# Editing a minibinder against an Asp23/Gls24 family protein

The binder covers a surface near the C-terminal end of its target, an Asp23/Gls24 family protein from Bacillota. This surface comprises an exposed strand edge, the neighbouring helix and the loop leading into that helix.

Target sequence: MEYYVVEKKNNLGEQYIELSVFQSITTHEMSKIEGVDFDGGKGAVNVEINDHNQVVIDLNICIDYGLNVGKVVNQIQSEIINTIDRYIGFRNVKVNINVNKIKF

Starting binder, 87 residues: SNENSSNGTASMDEDGDPVEFVARYDDDMTEEEVLEALVELLEQLIEEVEEELEEGEDRRRKRRLLRMFRAMRELTLEQLEELRRRR

The binder lays its two strands along the target's strand edge, while its second and third helices cover the region around target residues Y65 to N74. All structures and binding changes here are computational predictions, not observations.

Each design edits the working design, meaning the best so far, and is compared with it. Edits carry forward only when they improve the prediction.

## Design 1

Should G8L/D27H be avoided?

Prediction: Not necessarily; the pair is about neutral and is not carried forward.

Binder position 8, in the first helix, has no stable contact with the target as glycine or leucine. In the loop after the second strand, H27 rests against target K94 and V95 and hydrogen-bonds through the backbone to N96, just as D27 does. These contacts apparently do not require a negative charge.

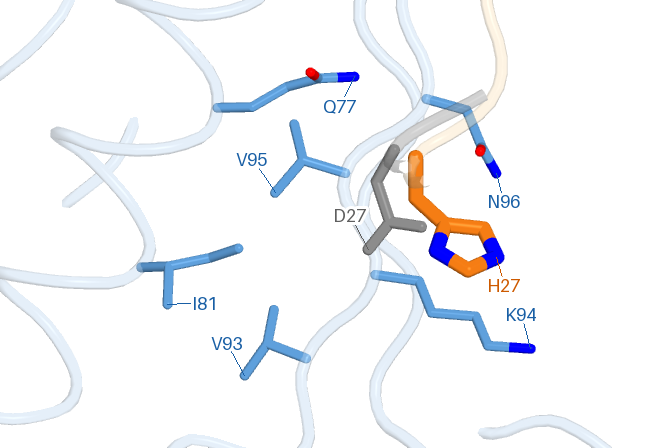
D27H near target K94, V95 and N96, with the old side chain gray, the new one orange and target residues blue. Dashes in these pictures mark polar contacts in a single prediction; the text counts only contacts that most of the models share.

## Design 2

Gain, loss or no change from Y25K/L38M?

Prediction: A large loss.

Binder Y25, on the second strand, lies against target V73 and V99 and pairs its backbone with I97. Binder L38, in the second helix, touches target V69. The variant has no reliable binding pose, so its contacts are unknown. Placing charged lysine among valines is probably costly, although L38M may contribute.

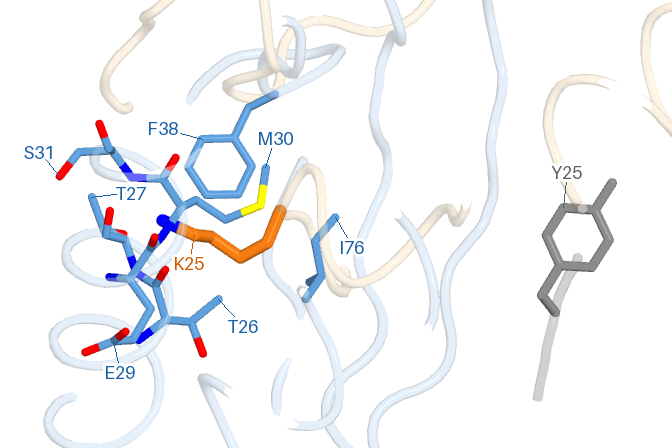
Y25K with target T26, T27, M30 and I76, the variant superimposed on the earlier pose.

## Design 3

What happens to binding if we go with Y25F?

Prediction: It is roughly unchanged, and Y25 stays.

Phenylalanine keeps the contacts with target V73 and V99 and the backbone bond to I97, and it also reaches V69. The tyrosine hydroxyl seems dispensable, as might be expected for a ring surrounded by hydrocarbon side chains.

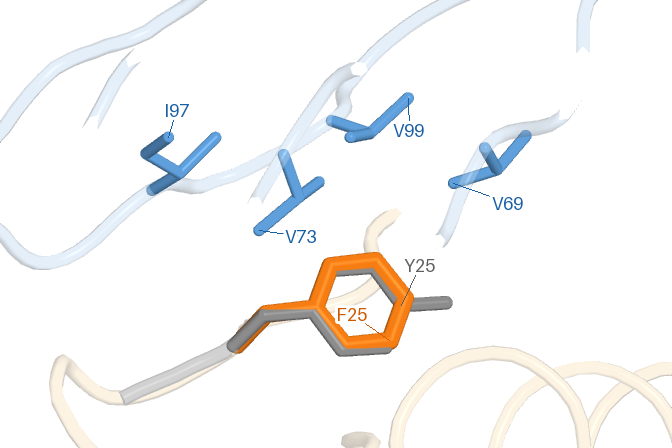
Y25F among target V69, V73, I97 and V99.

## Design 4

Would D13W be a step backward for this binder?

Prediction: No, more like standing still, so the working design remains.

Binder position 13 lies in a loop ahead of the first strand. Neither aspartate nor tryptophan holds a contact with the target, so the large ring adds nothing to the interface.

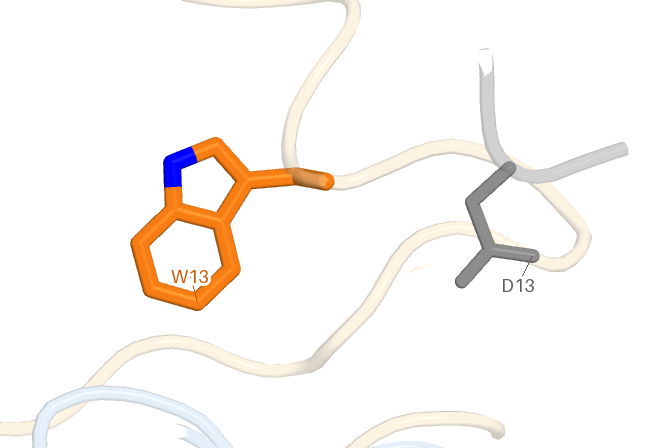
D13W with the old binder superimposed on the new pose and no target residue close enough to draw.

## Design 5

What does E31D/L38F do to the strength of the complex?

Prediction: It weakens it greatly.

Binder E31, in the second helix, hydrogen-bonds to target N68, lies against G70 and K71, and makes a backbone hydrogen bond to N74. The shorter aspartate retains only G70. F38 keeps target V69 and adds I102, while binder F21 picks up target K101. Losing glutamate's reach is a plausible cause, but the bulkier ring at 38 could also disturb the fit.

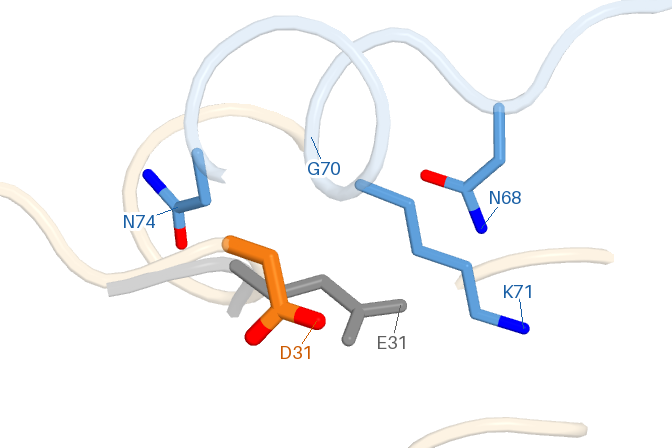
E31D beside target N68, G70, K71 and N74.

## Design 6

Should V19A/D26F be avoided?

Prediction: Yes, binding drops sharply.

Binder V19, on the first strand, pairs its backbone with target I102 and leans on F104. Binder D26, just past the second strand, has a backbone hydrogen bond to target Q77. The model cannot place this variant with confidence. Alanine offers less hydrophobic surface and favors strands less than valine, while phenylalanine might distort the loop; either could be responsible.

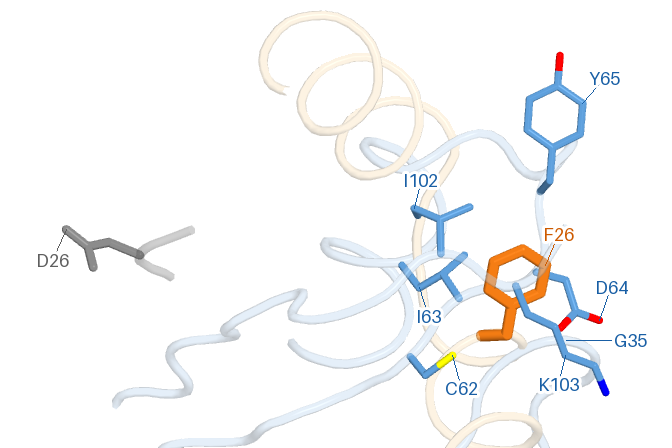
D26F with target C62, Y65, I102 and K103, the variant overlaid on the earlier pose.

## Design 7

Gain, loss or no change from E20Q/A23M?

Prediction: Loss, by a wide margin.

On the binder's first strand, E20 rests against target K101, whereas Q20 only grazes N100. On the second, M23 preserves alanine's backbone pairing with target V99 but adds no contact. The lost charge near K101 might matter, or methionine may be hard to accommodate. The contacts alone do not account for so large a drop.

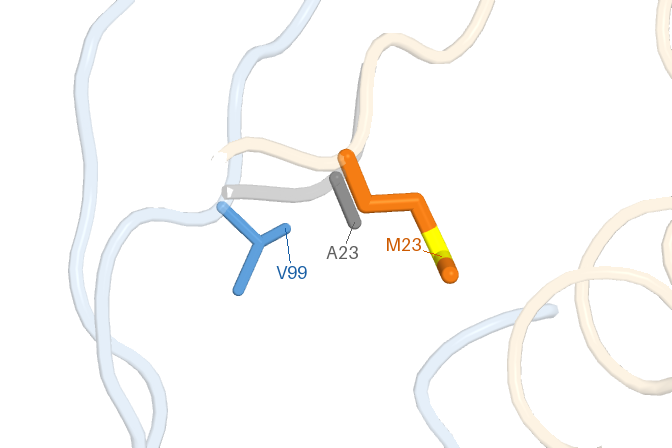
A23M next to target V99.

## Design 8

What happens to binding if we go with E31K/V34F?

Prediction: Binding gets much weaker.

Both edits fall in the binder's second helix, where E31 meets target N68, G70, K71 and N74, and V34 fits against V69 and G70. No dependable pose emerges. Lysine would bring a positive charge toward target K71, and phenylalanine could crowd the close approach that G70 allows. The two effects cannot be separated.

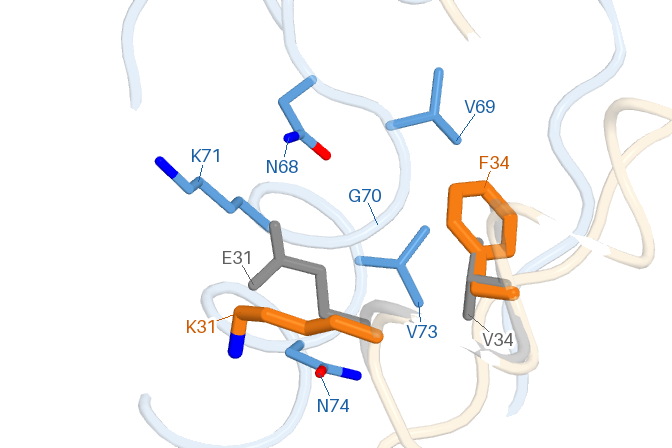
E31K/V34F around target N68, V69, G70 and K71, the variant overlaid on the earlier pose.

## Design 9

Would P18H/L38I be a step backward for this binder?

Prediction: Yes, binding worsens considerably.

At the start of the binder's first strand, H18 keeps proline's contact with target K101 and adds K103. I38 touches target V69 as leucine does. Binder D17 gains a backbone bond with target F104 and binder D27 a salt bridge with K94, while binder E20 loses K101.

These mostly added contacts leave the decline unexplained. Isoleucine may suit the helix less well, and every design that replaces L38 fares badly, but each includes another edit.

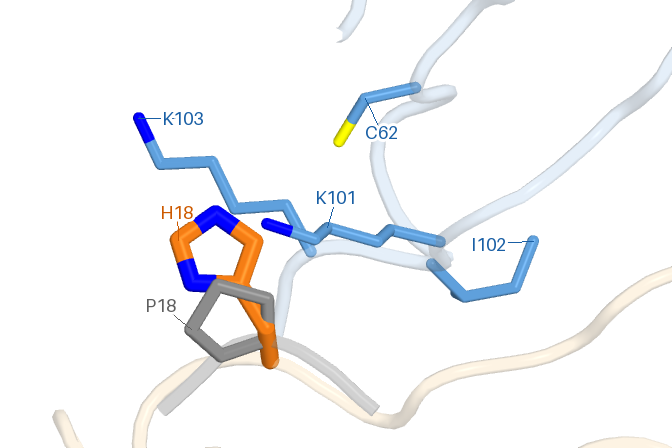
P18H beside target K101, I102 and K103.

## Design 10

What does E20D do to the strength of the complex?

Prediction: Nothing notable, and E20 stays.

Aspartate keeps the negative charge but only brushes target N100 and K101. Close packing between binder position 20 and K101 therefore seems unnecessary. This suggests that design 7 suffers from the lost charge, from A23M, or from both.

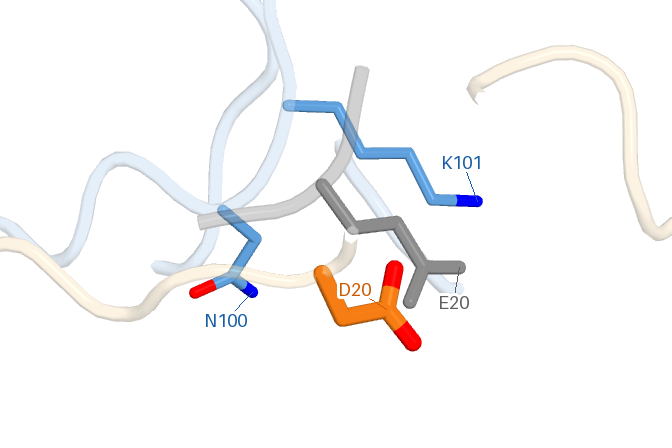
E20D near target N100 and K101.

## Design 11

Should E20K/R24D be avoided?

Prediction: Yes, binding falls steeply.

Binder R24, on the second strand, forms a salt bridge with target D58, lies along N96 and hydrogen-bonds to N98. The variant finds no convincing pose. Both edits reverse a charge, so D24 would face target D58 and K20 would approach target K101. Repulsion at either site could explain the result.

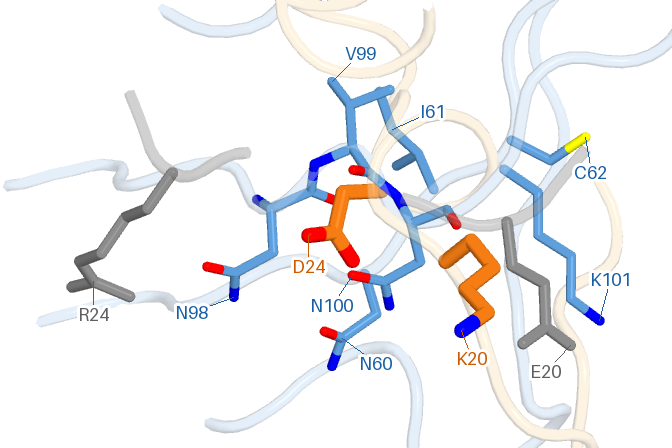
E20K/R24D with target N98, N100 and K101, the variant superimposed on the earlier pose.

## Design 12

Gain, loss or no change from Y25R/D26M?

Prediction: A heavy loss.

The edits remove the binder's ring from target V73 and V99 and alter the adjacent loop residue, whose backbone bonds to target Q77. The variant's placement is too uncertain to give contacts. As in design 2, a charge in the valine patch is a likely liability, though D26M may share the blame.

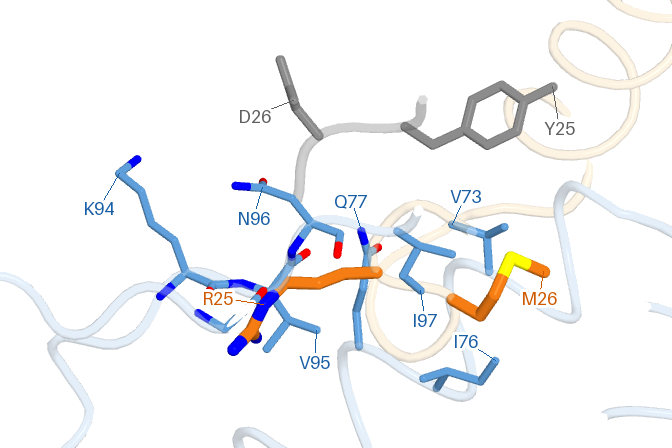
Y25R/D26M with target V73, Q77, V95 and I97, the variant overlaid on the earlier pose.

## Design 13

What happens to binding if we go with M68R?

Prediction: It improves, and this becomes the working design.

Binder position 68, in the third helix, lies against target F104 as either methionine or arginine, so a change of partner does not explain the gain. Arginine can stack its charged group on an aromatic ring, and F104 ends the target chain, where a carboxylate could attract it. Neither interaction is established here.

In this model, binder Y25 also reaches target V69, and binder P18 touches K103.

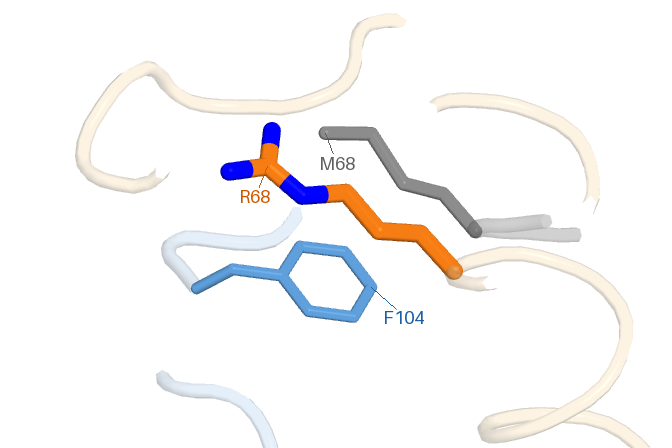
M68R against target F104.

## Design 14

Would R24N be a step backward for this binder?

Prediction: Yes, binding worsens, so R24 stays.

Asparagine keeps the hydrogen bond to target N98 but gives up the D58 salt bridge and the packing on N96. Nearby, binder Y25 loses target V69, and binder D27 loses its backbone bond to N96. This lone edit suggests that arginine's length and charge help seat the whole segment, consistent with design 11.

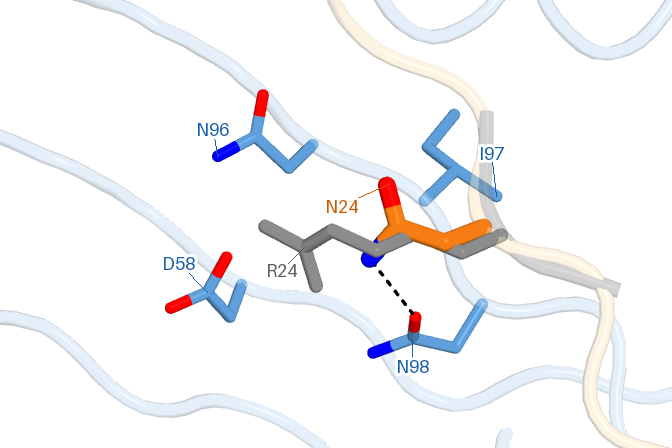
R24N with target D58, N96 and N98.

## Design 15

What does P18T/Y25F do to the strength of the complex?

Prediction: It strengthens it, and both edits join M68R in the working design.

Binder F25 has the same partners as tyrosine: target V69, V73, V99 and the I97 backbone. T18 gives up proline's packing on target K101 and K103, only skimming I102 and K103, while binder D17 gains a backbone bond with F104.

Threonine favors strands and may let the pairing extend, although the same bond appears in design 9 without a net benefit. Y25F alone is about neutral in design 3, but that binder lacks R68, so neither edit can take sole credit.

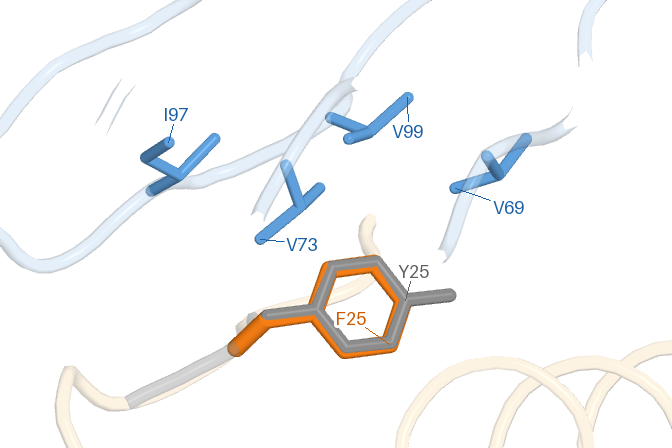
Y25F against target V69, V73, I97 and V99.

## Design 16

Should S5E/R73H be avoided?

Prediction: Not necessarily; the pair is about neutral and is left out.

Binder positions 5 and 73, in the first and third helices, make no lasting contact with the target before or after. Binder L35 loses its contact with target N68 at no evident cost.

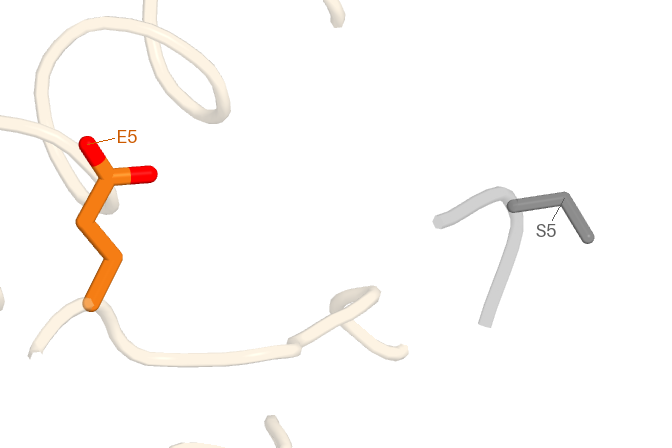
S5E with the old binder superimposed on the new pose and no target residue within drawing range.

## Design 17

Gain, loss or no change from F25Q/R86Q?

Prediction: A large loss, so the working design stands.

Binder R86, in the third helix, sits near the like-charged target K71, and glutamine should ease that repulsion. F25Q, however, replaces the ring on target V69, V73 and V99 with a polar amide. The model offers no trustworthy pose. Position 25 is the likelier cause, given designs 2 and 12, but R86Q is untested alone.

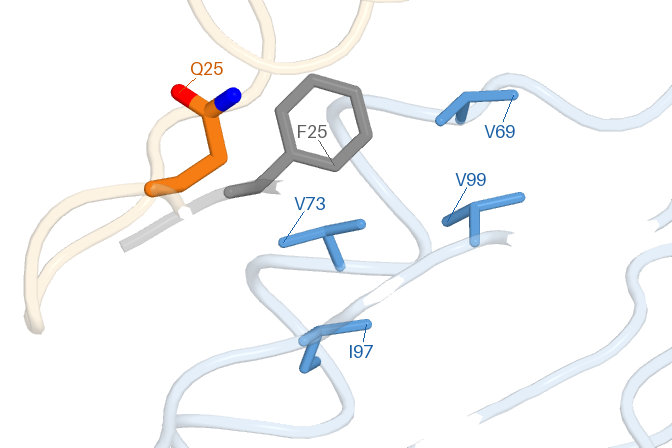
F25Q among target V69, V73, I97 and V99, the variant overlaid on the earlier pose.

## What this target wants from a binder

The best overall is design 15, carrying P18T/Y25F/M68R. It is predicted to bind far better than the starting binder, with a confidently modelled interface.

Final sequence: SNENSSNGTASMDEDGDTVEFVARFDDDMTEEEVLEALVELLEQLIEEVEEELEEGEDRRRKRRLLRRFRAMRELTLEQLEELRRRR

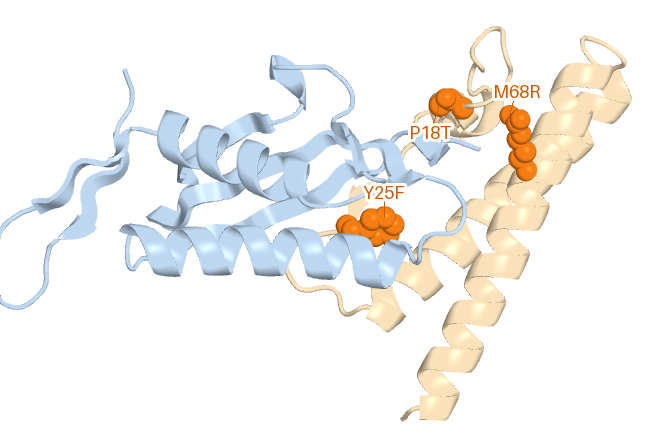
The final complex, with the target pale blue, the binder pale orange and side chains that differ from the start as orange spheres.

The modelled interface rests on backbone pairing from binder positions 17, 19, 21, 23 and 25 to target F104, I102, N100, V99 and I97. Along that edge, the predictions favor an aromatic ring at binder 25 for the valine patch and arginine at 24 for target D58. Either acid serves at 20, and threonine at 18 does well together with F25.

In the binder's helices, the predictions favor arginine over methionine at 68, against target F104. They also support retaining E31 beside target N68 and K71, and aliphatic V34 and L38 against V69, though this evidence comes from paired edits. Binder M72 and L75 cover target Y65 but are untested.

The changes to avoid, with the same caution about paired edits, are charged or polar replacements for the ring at 25, charge reversals at 20, 24 or 31, extra bulk at 23 or 34, trimming V19 and hydrophobic replacements for D26. Edits away from the interface, at binder positions 5, 8, 13 and 73, bring no predicted benefit.